Interviewer: A lone tryptophan near the end of the chain marks this site on our target, a Bet v I/Major latex protein domain-containing protein. The binder is a nanobody, numbered sequentially along its chain.

The target is: MAVFTFEDEITSTLPPAKLYNAMKDADSLTPKIIDDVKSVEIVEGNGGPGTIKKLTIVEDGETKFILHKVEAIDEANYAYNYSVVGGVALPPTAEKITFETKLVEGPNGGSIGKLSMEKPSLSCTRWRQ

The starting nanobody is: QVQLVESGGALVQPGGSLRLSCAASGFTFSSSDFRWYRQAPGKEREWVAGIESGDGSTSYEDSVEGRFTISRDDARNTVYLQMNSLKPEDTAVYYCAAVRYGFFFGARLYWGQGTQVTVSS

A model of the two together, with the target as the first chain:
Amino acid sequence: MAVFTFEDEITSTLPPAKLYNAMKDADSLTPKIIDDVKSVEIVEGNGGPGTIKKLTIVEDGETKFILHKVEAIDEANYAYNYSVVGGVALPPTAEKITFETKLVEGPNGGSIGKLSMEKPSLSCTRWRQ
Amino acid sequence: QVQLVESGGALVQPGGSLRLSCAASGFTFSSSDFRWYRQAPGKEREWVAGIESGDGSTSYEDSVEGRFTISRDDARNTVYLQMNSLKPEDTAVYYCAAVRYGFFFGARLYWGQGTQVTVSS
């Protein structure tokens, strides 16, 4: 089965340690660099792998949510991996989509956030998403 | 600004065919995945078909497989749903959805306004 890789980057004026802790510890973030996300709360777990977080989004006057499952935390490398397990991001057949993120130091003391995700091909043998 | 505009919905007789279009703008089309959903009156919106970026893999809900075909034209930023052998049960508002990826939210669906398909004698 073919595998497709998606990559994206963001920039932030927050130093890596501050941004990483906000992502890891589910602190509420409403800075201009976190588009549409109004809050993050833990709904199950203690913040480590297996934790379920609820991201609240406001779009076009509607409040919606996305559920994340924490997959891996590597504080020494500012790495944070999660999967989307619910909310508006999933089709009804619920496919787990796993993302890998890493922060590196950016210019002027800020951060560059790197995201990657691999998708298997959705050939006819994988239609139950 | 993300925009998805469906068109092509119509009244057709059972056994007929119809082609829906979804014109996309305001985001990178080629890296996005697309879905068609439908919603009949009084029912929840349900997934119908999907097409992935990359290799263009497709998938279908059991009741439409063999009758419906989803496709994408990356050059025109347009997604299609070819619907053949239409049945009264296919009557619904059909919605195009884009799956966009982002650093903080991971993935999320964006919706069009829908187009009405009615299959009746």
């Amino acid at each position: 089965m073919a595998v497709f890789t998606f990559e994206d980057e963001i920039t932030s004026t927050l130093p890596p340690a501050k941004l990483y802790n906000a992502m890891k510890d589910a602190d509420s973030l409403t800075p201009k660099i976190i588009d549409d996300v109004k809050s993050v709360e833990i709904v199950e777990g203690n913040g480590g792998p297996g934790t379920i977080k609820k991201l609240t989004i406001v779009e076009d006057g509607e409040t919606k949510f996305i559920l994340h499952k924490v997959e891996a935390i590597d504080e020494a490398n500012y790495a944070y991996n999660y999967s989307v397990v619910g909310g508006v991001a999933l089709p009804p057949t619920a496919e787990k989509i796993t993302f890998e993120t890493k922060l590196v130091e950016g210019p002027n003391g800020g951060s560059i956030g790197k995201l990657s995700m691999e998708k298997p091909s959705l050939s006819c043998t994988r239609w139950r998403q | 600004q993300v925009q998805l505009v469906e068109s092509g919905g119509a009244l057709v007789q059972p056994g007929g065919s119809l082609r829906l279009s979804c014109a996309a703008s305001g985001f990178t089309f080629s890296s996005s995945d697309f879905r068609w959903y439908r919603q009949a009156p009084g029912k929840e919106r349900e997934w119908v078909a999907g097409i992935e970026s990359g290799d263009g893999s497709t998938s279908y809900e059991d009741s439409v497989e063999g009758r419906f075909t989803i496709s994408r034209d990356d050059a025109r930023n347009t997604v299609y749903l070819q619907m053949n052998s239409l049945k009264p049960e296919d009557t619904a508002v059909y919605y195009c959805a884009a799956v966009r990826y982002g650093f903080f939210f991971g993935a999320r669906l964006y919706w069009g306004q829908g187009t009405q398909v009615t299959v009746s004698s």

How is each candidate judged?

Designer: Against the template, meaning the best design so far. Every structure and outcome is a computed prediction, with nothing measured in a lab.

Interviewer: Would Ala107Pro + Leu109Gln count as affinity maturation?

Designer: No, it erodes predicted affinity. Both CDR3 residues lightly touch a hydrophobic target patch that includes Val84, Val88 and Ala89. Proline may constrain the loop and glutamine may be too polar, but the candidate has no reliable pose to inspect.

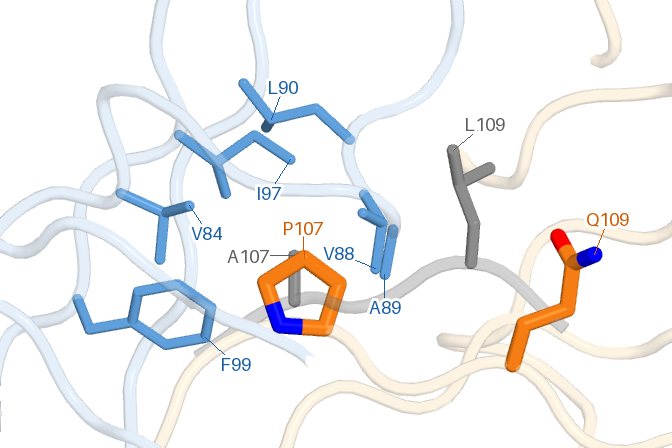
Ala107Pro + Leu109Gln near target Val84, Val88 and Ala89, with old side chains gray, new ones orange and target residues blue. Each close-up shows one of several predicted models, with close polar atoms joined by dashes; a bond that most other predictions lack is treated as absent in the text.

Interviewer: Is Phe104Leu worth synthesizing for tighter binding?

Designer: Probably not; predicted binding looks unchanged. This CDR3 phenylalanine rests against target Ile10, Leu19, Met23 and Ile34, while leucine only grazes the two isoleucines. The nanobody shifts, trading hydrogen bonds elsewhere, which may compensate. The template keeps phenylalanine.

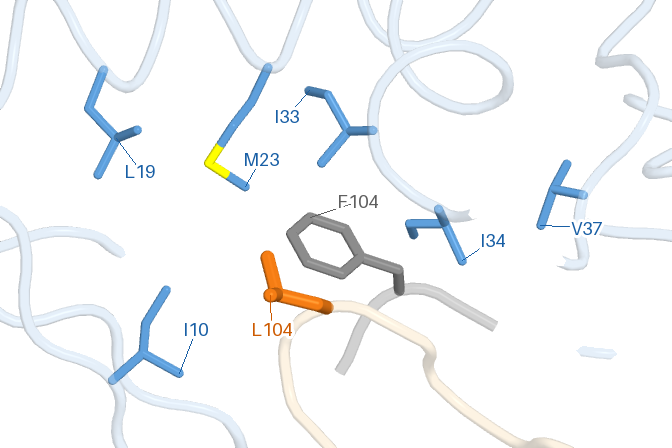
Phe104Leu beside target Ile10, Leu19, Met23 and Ile34.

Interviewer: Does Ser53Glu + Ala107Trp make a better binder?

Designer: No, a far worse one is predicted, with no dependable placement. In the template, CDR2's Ser53 hydrogen-bonds to target Lys119, and Ala107 lies close to target Val84 and Phe99. Tryptophan may overcrowd that space, though either substitution could be responsible.

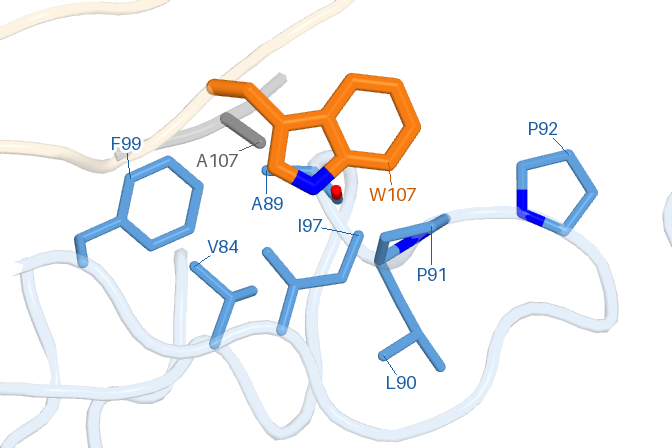
Ala107Trp near target Val84, Ala89 and Phe99.

Interviewer: Would ordering Arg108Trp give me a better binder?

Designer: No, expect a worse one. This CDR3 arginine forms salt bridges with target Asp36 and Glu59. Tryptophan still contacts target Asp36 and Ile57 but loses both bridges, suggesting that this acidic spot prefers positive charge to aromatic bulk.

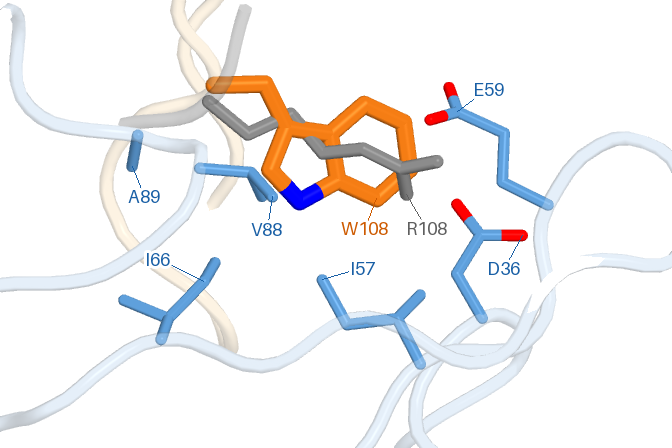
Arg108Trp beside target Asp36, Ile57 and Glu59.

Interviewer: Does Asp33Trp + Glu52Gln + Thr58Ile improve binding?

Designer: No, it is predicted to bind worse. Asp33 in CDR1 and Glu52 in CDR2 both form salt bridges with target Lys119, while Thr58 only brushes target Leu122 and Ser123. Removing both charges is a plausible cause, but the new pose is uncertain.

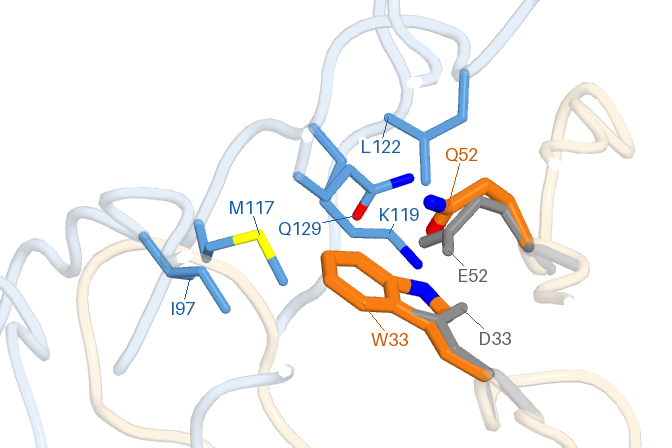
Glu52Gln + Asp33Trp laid onto the earlier pose, near target Met117, Lys119 and Leu122.

Interviewer: Does Tyr101Leu bind more tightly than the template?

Designer: Yes, modelled binding is tighter, and this becomes the template. Leucine keeps this CDR3 position against target Phe99 and Met117 but gives up Phe6. Binder Arg35 gains a hydrogen bond to the backbone of target Ala89 while other contacts disappear, so the contacts alone don't explain the gain.

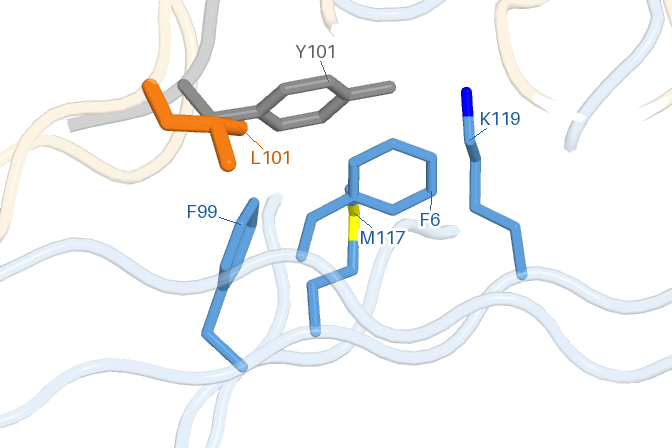
Tyr101Leu beside target Phe6, Phe99 and Met117.

Interviewer: Would Leu101Tyr + Phe103Lys + Phe104His mature affinity?

Designer: No, computed affinity falls sharply, and no clear pose emerges. The template's Phe103 and Phe104 nestle among hydrophobic target residues, including Ile10 and Met23. Lysine and histidine probably suit those surroundings poorly, although this candidate cannot separate the three substitutions.

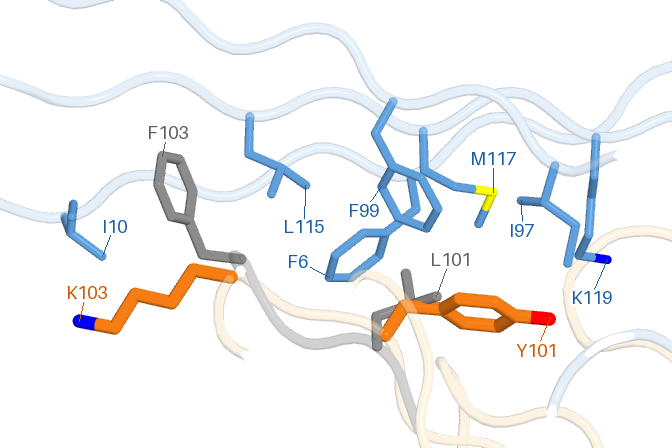
Phe103Lys + Leu101Tyr near target Phe6, Ile10, Phe99 and Leu115.

Interviewer: Is Phe103Lys alone worth making?

Designer: No, it is predicted to bind far worse, without a settled pose. The ring lies against target Ile10, Met23, Leu103 and the strand from Gly113 to Leu115. Replacing it is damaging by itself, probably because lysine sacrifices that packing and would bury a charge.

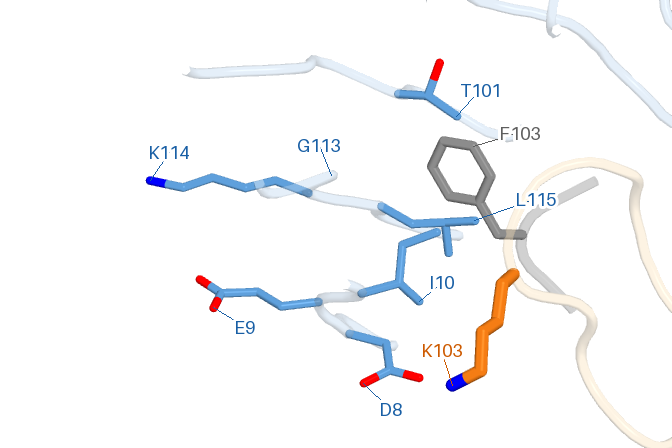
Phe103Lys beside target Ile10, Gly113, Lys114 and Leu115.

Interviewer: Does Ser31Ile make this a better binder?

Designer: No, a much worse one in the prediction. This CDR1 serine sits against target Phe6, and the isoleucine candidate cannot be placed reliably. A hydrophobic side chain sounds suitable beside an aromatic ring, but a branched one may lack room.

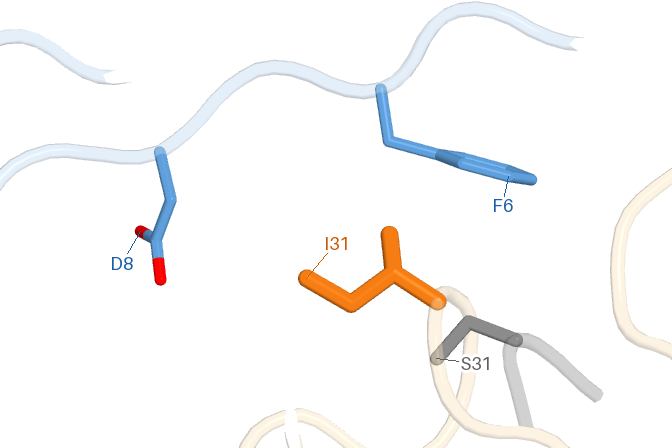
Ser31Ile beside target Phe6 and Asp8.

Interviewer: Would ordering Ser57Asn + Leu101Tyr + Phe105Val improve on what I have?

Designer: Yes, a far better binder is predicted, and it becomes the template. In CDR2, Asn57 trades serine's contact with target Leu122 for a hydrogen bond to Ser121 and contact with Ser123. Tyr101 keeps target Met117, leaves Phe99 and reaches Phe4 and Phe6. In CDR3, Val105 retains the backbone hydrogen bond to target His68 and adds packing against Leu55.

The pose also shifts, bringing binder Trp47 against target Trp127 and breaking the bridge from binder Asp33 to target Lys119. No single substitution can take the credit, especially as leucine beats tyrosine at 101 in the earlier setting.

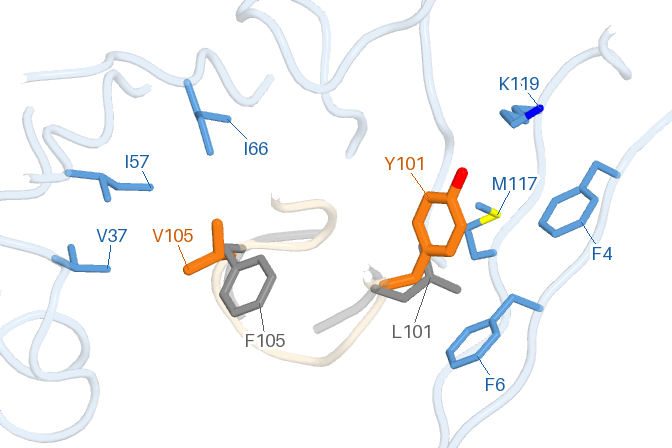
Leu101Tyr + Phe105Val near target Phe4, Phe6, Val37 and Met117.

Interviewer: Does Val105Ile bind more tightly than that template?

Designer: No, predicted binding is essentially unchanged, so valine stays. Isoleucine keeps the backbone bond to target His68 and touches Val37 instead of Leu55. Target Glu59 loses its salt bridge with binder Arg108 but gains a hydrogen bond from binder Trp111, perhaps an even exchange.

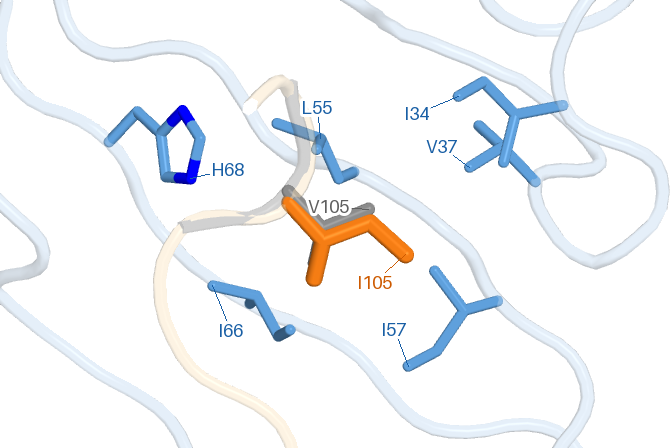
Val105Ile beside target Val37, Leu55 and His68.

Interviewer: Is Tyr101Val + Val105Asn an affinity-maturing change?

Designer: No, it greatly erodes predicted affinity and leaves the pose unresolved. Valine probably cannot match tyrosine's reach across target Phe4, Phe6 and Met117, while asparagine would put a polar group beside target Leu55. Either could matter.

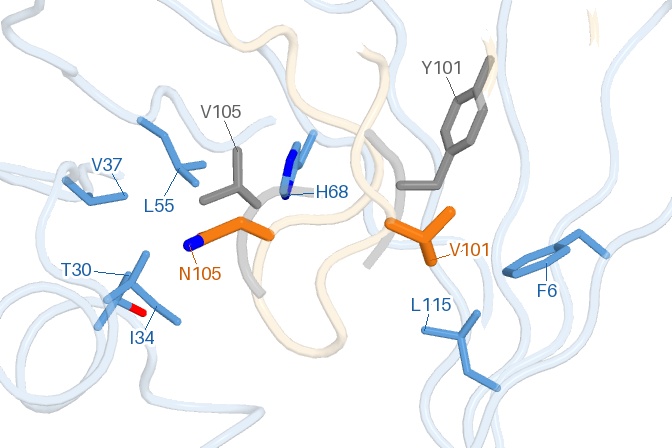
Val105Asn + Tyr101Val near target Phe6, Leu55 and His68.

Interviewer: Is Phe34Met + Ala107Pro worth synthesizing?

Designer: No, it is expected to bind far worse. Neither residue at CDR1 position 34 makes steady target contact. Proline actually packs more closely than alanine against target Val84, Ala89 and Phe99, but binder Arg35 loses its bond to the target Val88 backbone, and binder Trp47 leaves target Trp127. Closer local packing may come at the wider interface's expense.

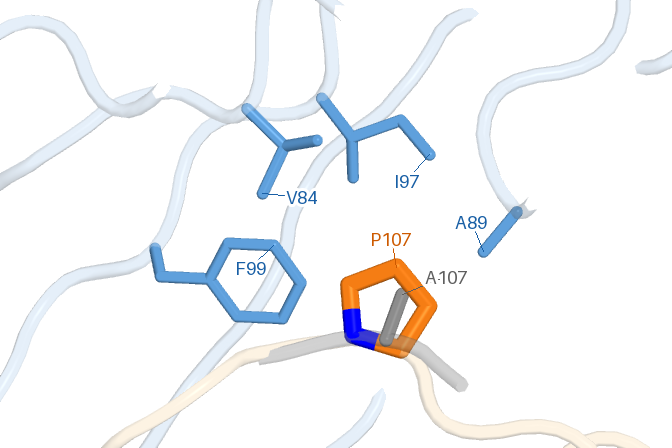
Ala107Pro beside target Val84, Ala89, Ile97 and Phe99.

Interviewer: Does Gly102Phe make a better binder?

Designer: No, the modelled binder is far worse. This CDR3 glycine skims target Phe6, Asp8, Tyr82, Phe99 and Leu115, whereas phenylalanine only grazes Tyr82 and Leu115. Binder Glu52 also loses its hydrogen bond to target Ser121. The loop may need glycine's small size or backbone freedom.

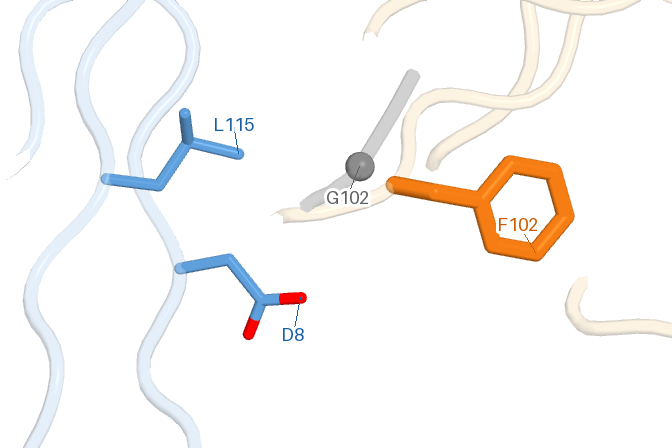
Gly102Phe beside target Asp8 and Leu115.

Interviewer: Would ordering Asn57Ser + Ala107Pro + Leu109Gln get me a better binder?

Designer: No, a far worse one is predicted, with no trustworthy pose. It replaces both the asparagine that bonds to target Ser121 and the leucine lying against target Val88 and Ala89. Proline at 107 again accompanies a loss, though always alongside other substitutions.

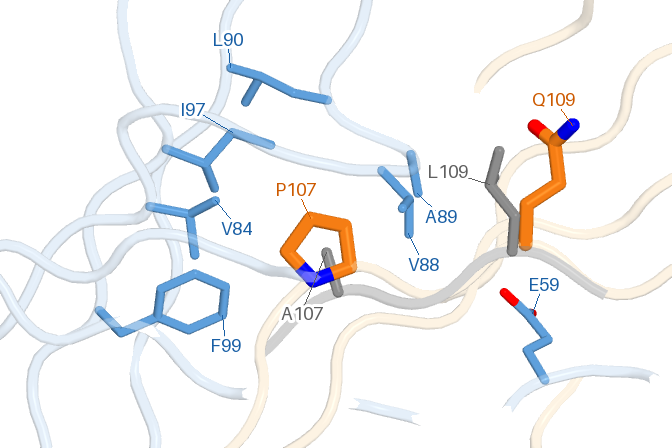
Ala107Pro + Leu109Gln near target Val84, Val88, Ala89 and Leu90.

Interviewer: Does Ser53Met + Asn57Glu + Ala107Trp help binding?

Designer: No, computed binding drops steeply, and the placement is unclear. Ser53 only brushes target Phe4 in this template, but Asn57 engages target Ser121 and Ser123. Disturbing those contacts could hurt, as could forcing tryptophan into alanine's space.

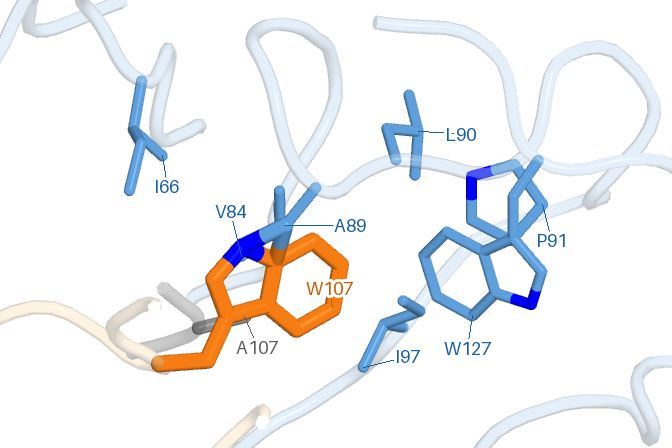
Ala107Trp near target Ile66, Val84, Ala89 and Ile97.

Interviewer: Does Phe34Met + Ser59Asn bind more tightly than the template?

Designer: Yes, predicted binding is tighter, and both substitutions carry forward. In CDR2, Asn59 keeps serine's contact with target Leu122 and adds a hydrogen bond to its backbone, plausibly through the amide's longer reach. Binder Asp33 regains its bridge to target Lys119, and binder Trp47 meets target Pro91 and Leu122. Met34 has no steady target contact, but could contribute indirectly.

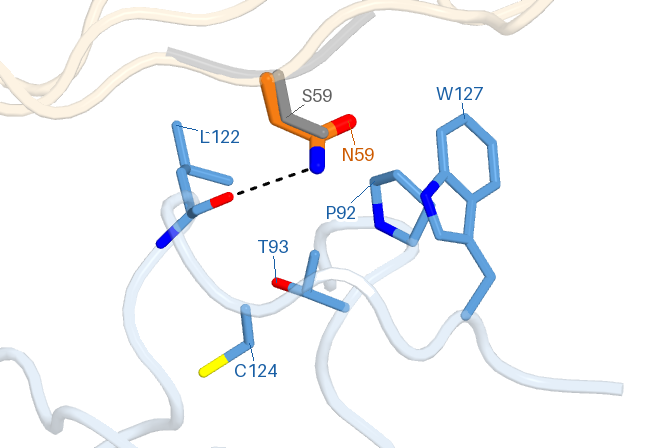
Ser59Asn near target Pro92, Leu122 and Trp127.

Interviewer: Would Gly106Pro mature affinity?

Designer: No, it severely erodes predicted affinity. This CDR3 glycine lightly touches target Tyr82 and Phe99, while proline just grazes His68. The pose shifts, and binder Arg35 loses its bond to the target Val88 backbone. Proline's ring may forbid the loop shape that glycine allows.

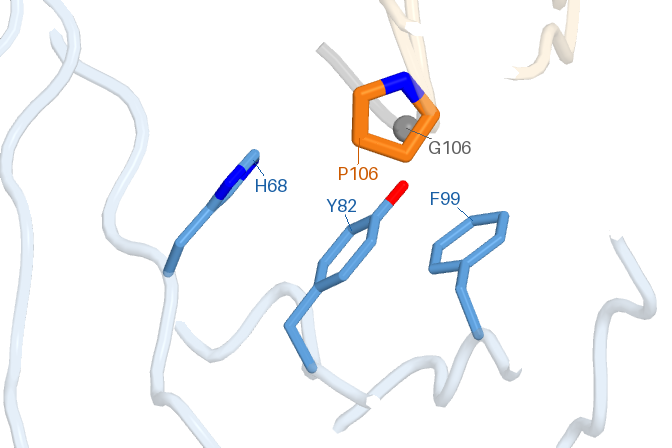
Gly106Pro beside target His68, Tyr82 and Phe99.

Interviewer: Which design comes out best overall?

Designer: The one carrying Phe34Met + Ser57Asn + Ser59Asn + Phe105Val, with position 101 back at its starting tyrosine. It is predicted to bind far better than the start, with a confidently modelled interface.

Its sequence is: QVQLVESGGALVQPGGSLRLSCAASGFTFSSSDMRWYRQAPGKEREWVAGIESGDGNTNYEDSVEGRFTISRDDARNTVYLQMNSLKPEDTAVYYCAAVRYGFFVGARLYWGQGTQVTVSS

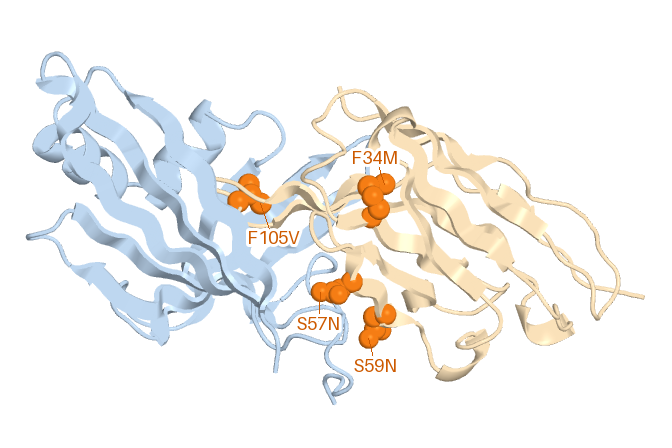
The whole final complex, with the target pale blue, the binder pale orange and side chains that differ from the start as orange spheres.

Interviewer: So what does this target want from a binder?

Designer: The predictions favor a largely hydrophobic CDR3. Phe103 lies against target Ile10 and Leu115, tyrosine or leucine at 101 meets target Met117, and Leu109 covers target Val88 and Ala89. Position 104 takes phenylalanine or, in the starting design, leucine, while 105 takes valine or isoleucine.

Around that core, they favor matched charges and hydrogen bonds: Asp33 and Glu52 for target Lys119, Arg108 for target Asp36 and Glu59, and Arg35 for the target backbone at Val88 and Ala89. Asparagines at 57 and 59 bond to target Ser121 and Leu122, though neither is assessed alone.

They disfavor lysine at 103, tryptophan at 108, isoleucine at 31, and bulk or rigidity in place of Gly102 and Gly106, respectively. Proline or tryptophan at 107 also looks best avoided, although that evidence comes only from combined substitutions.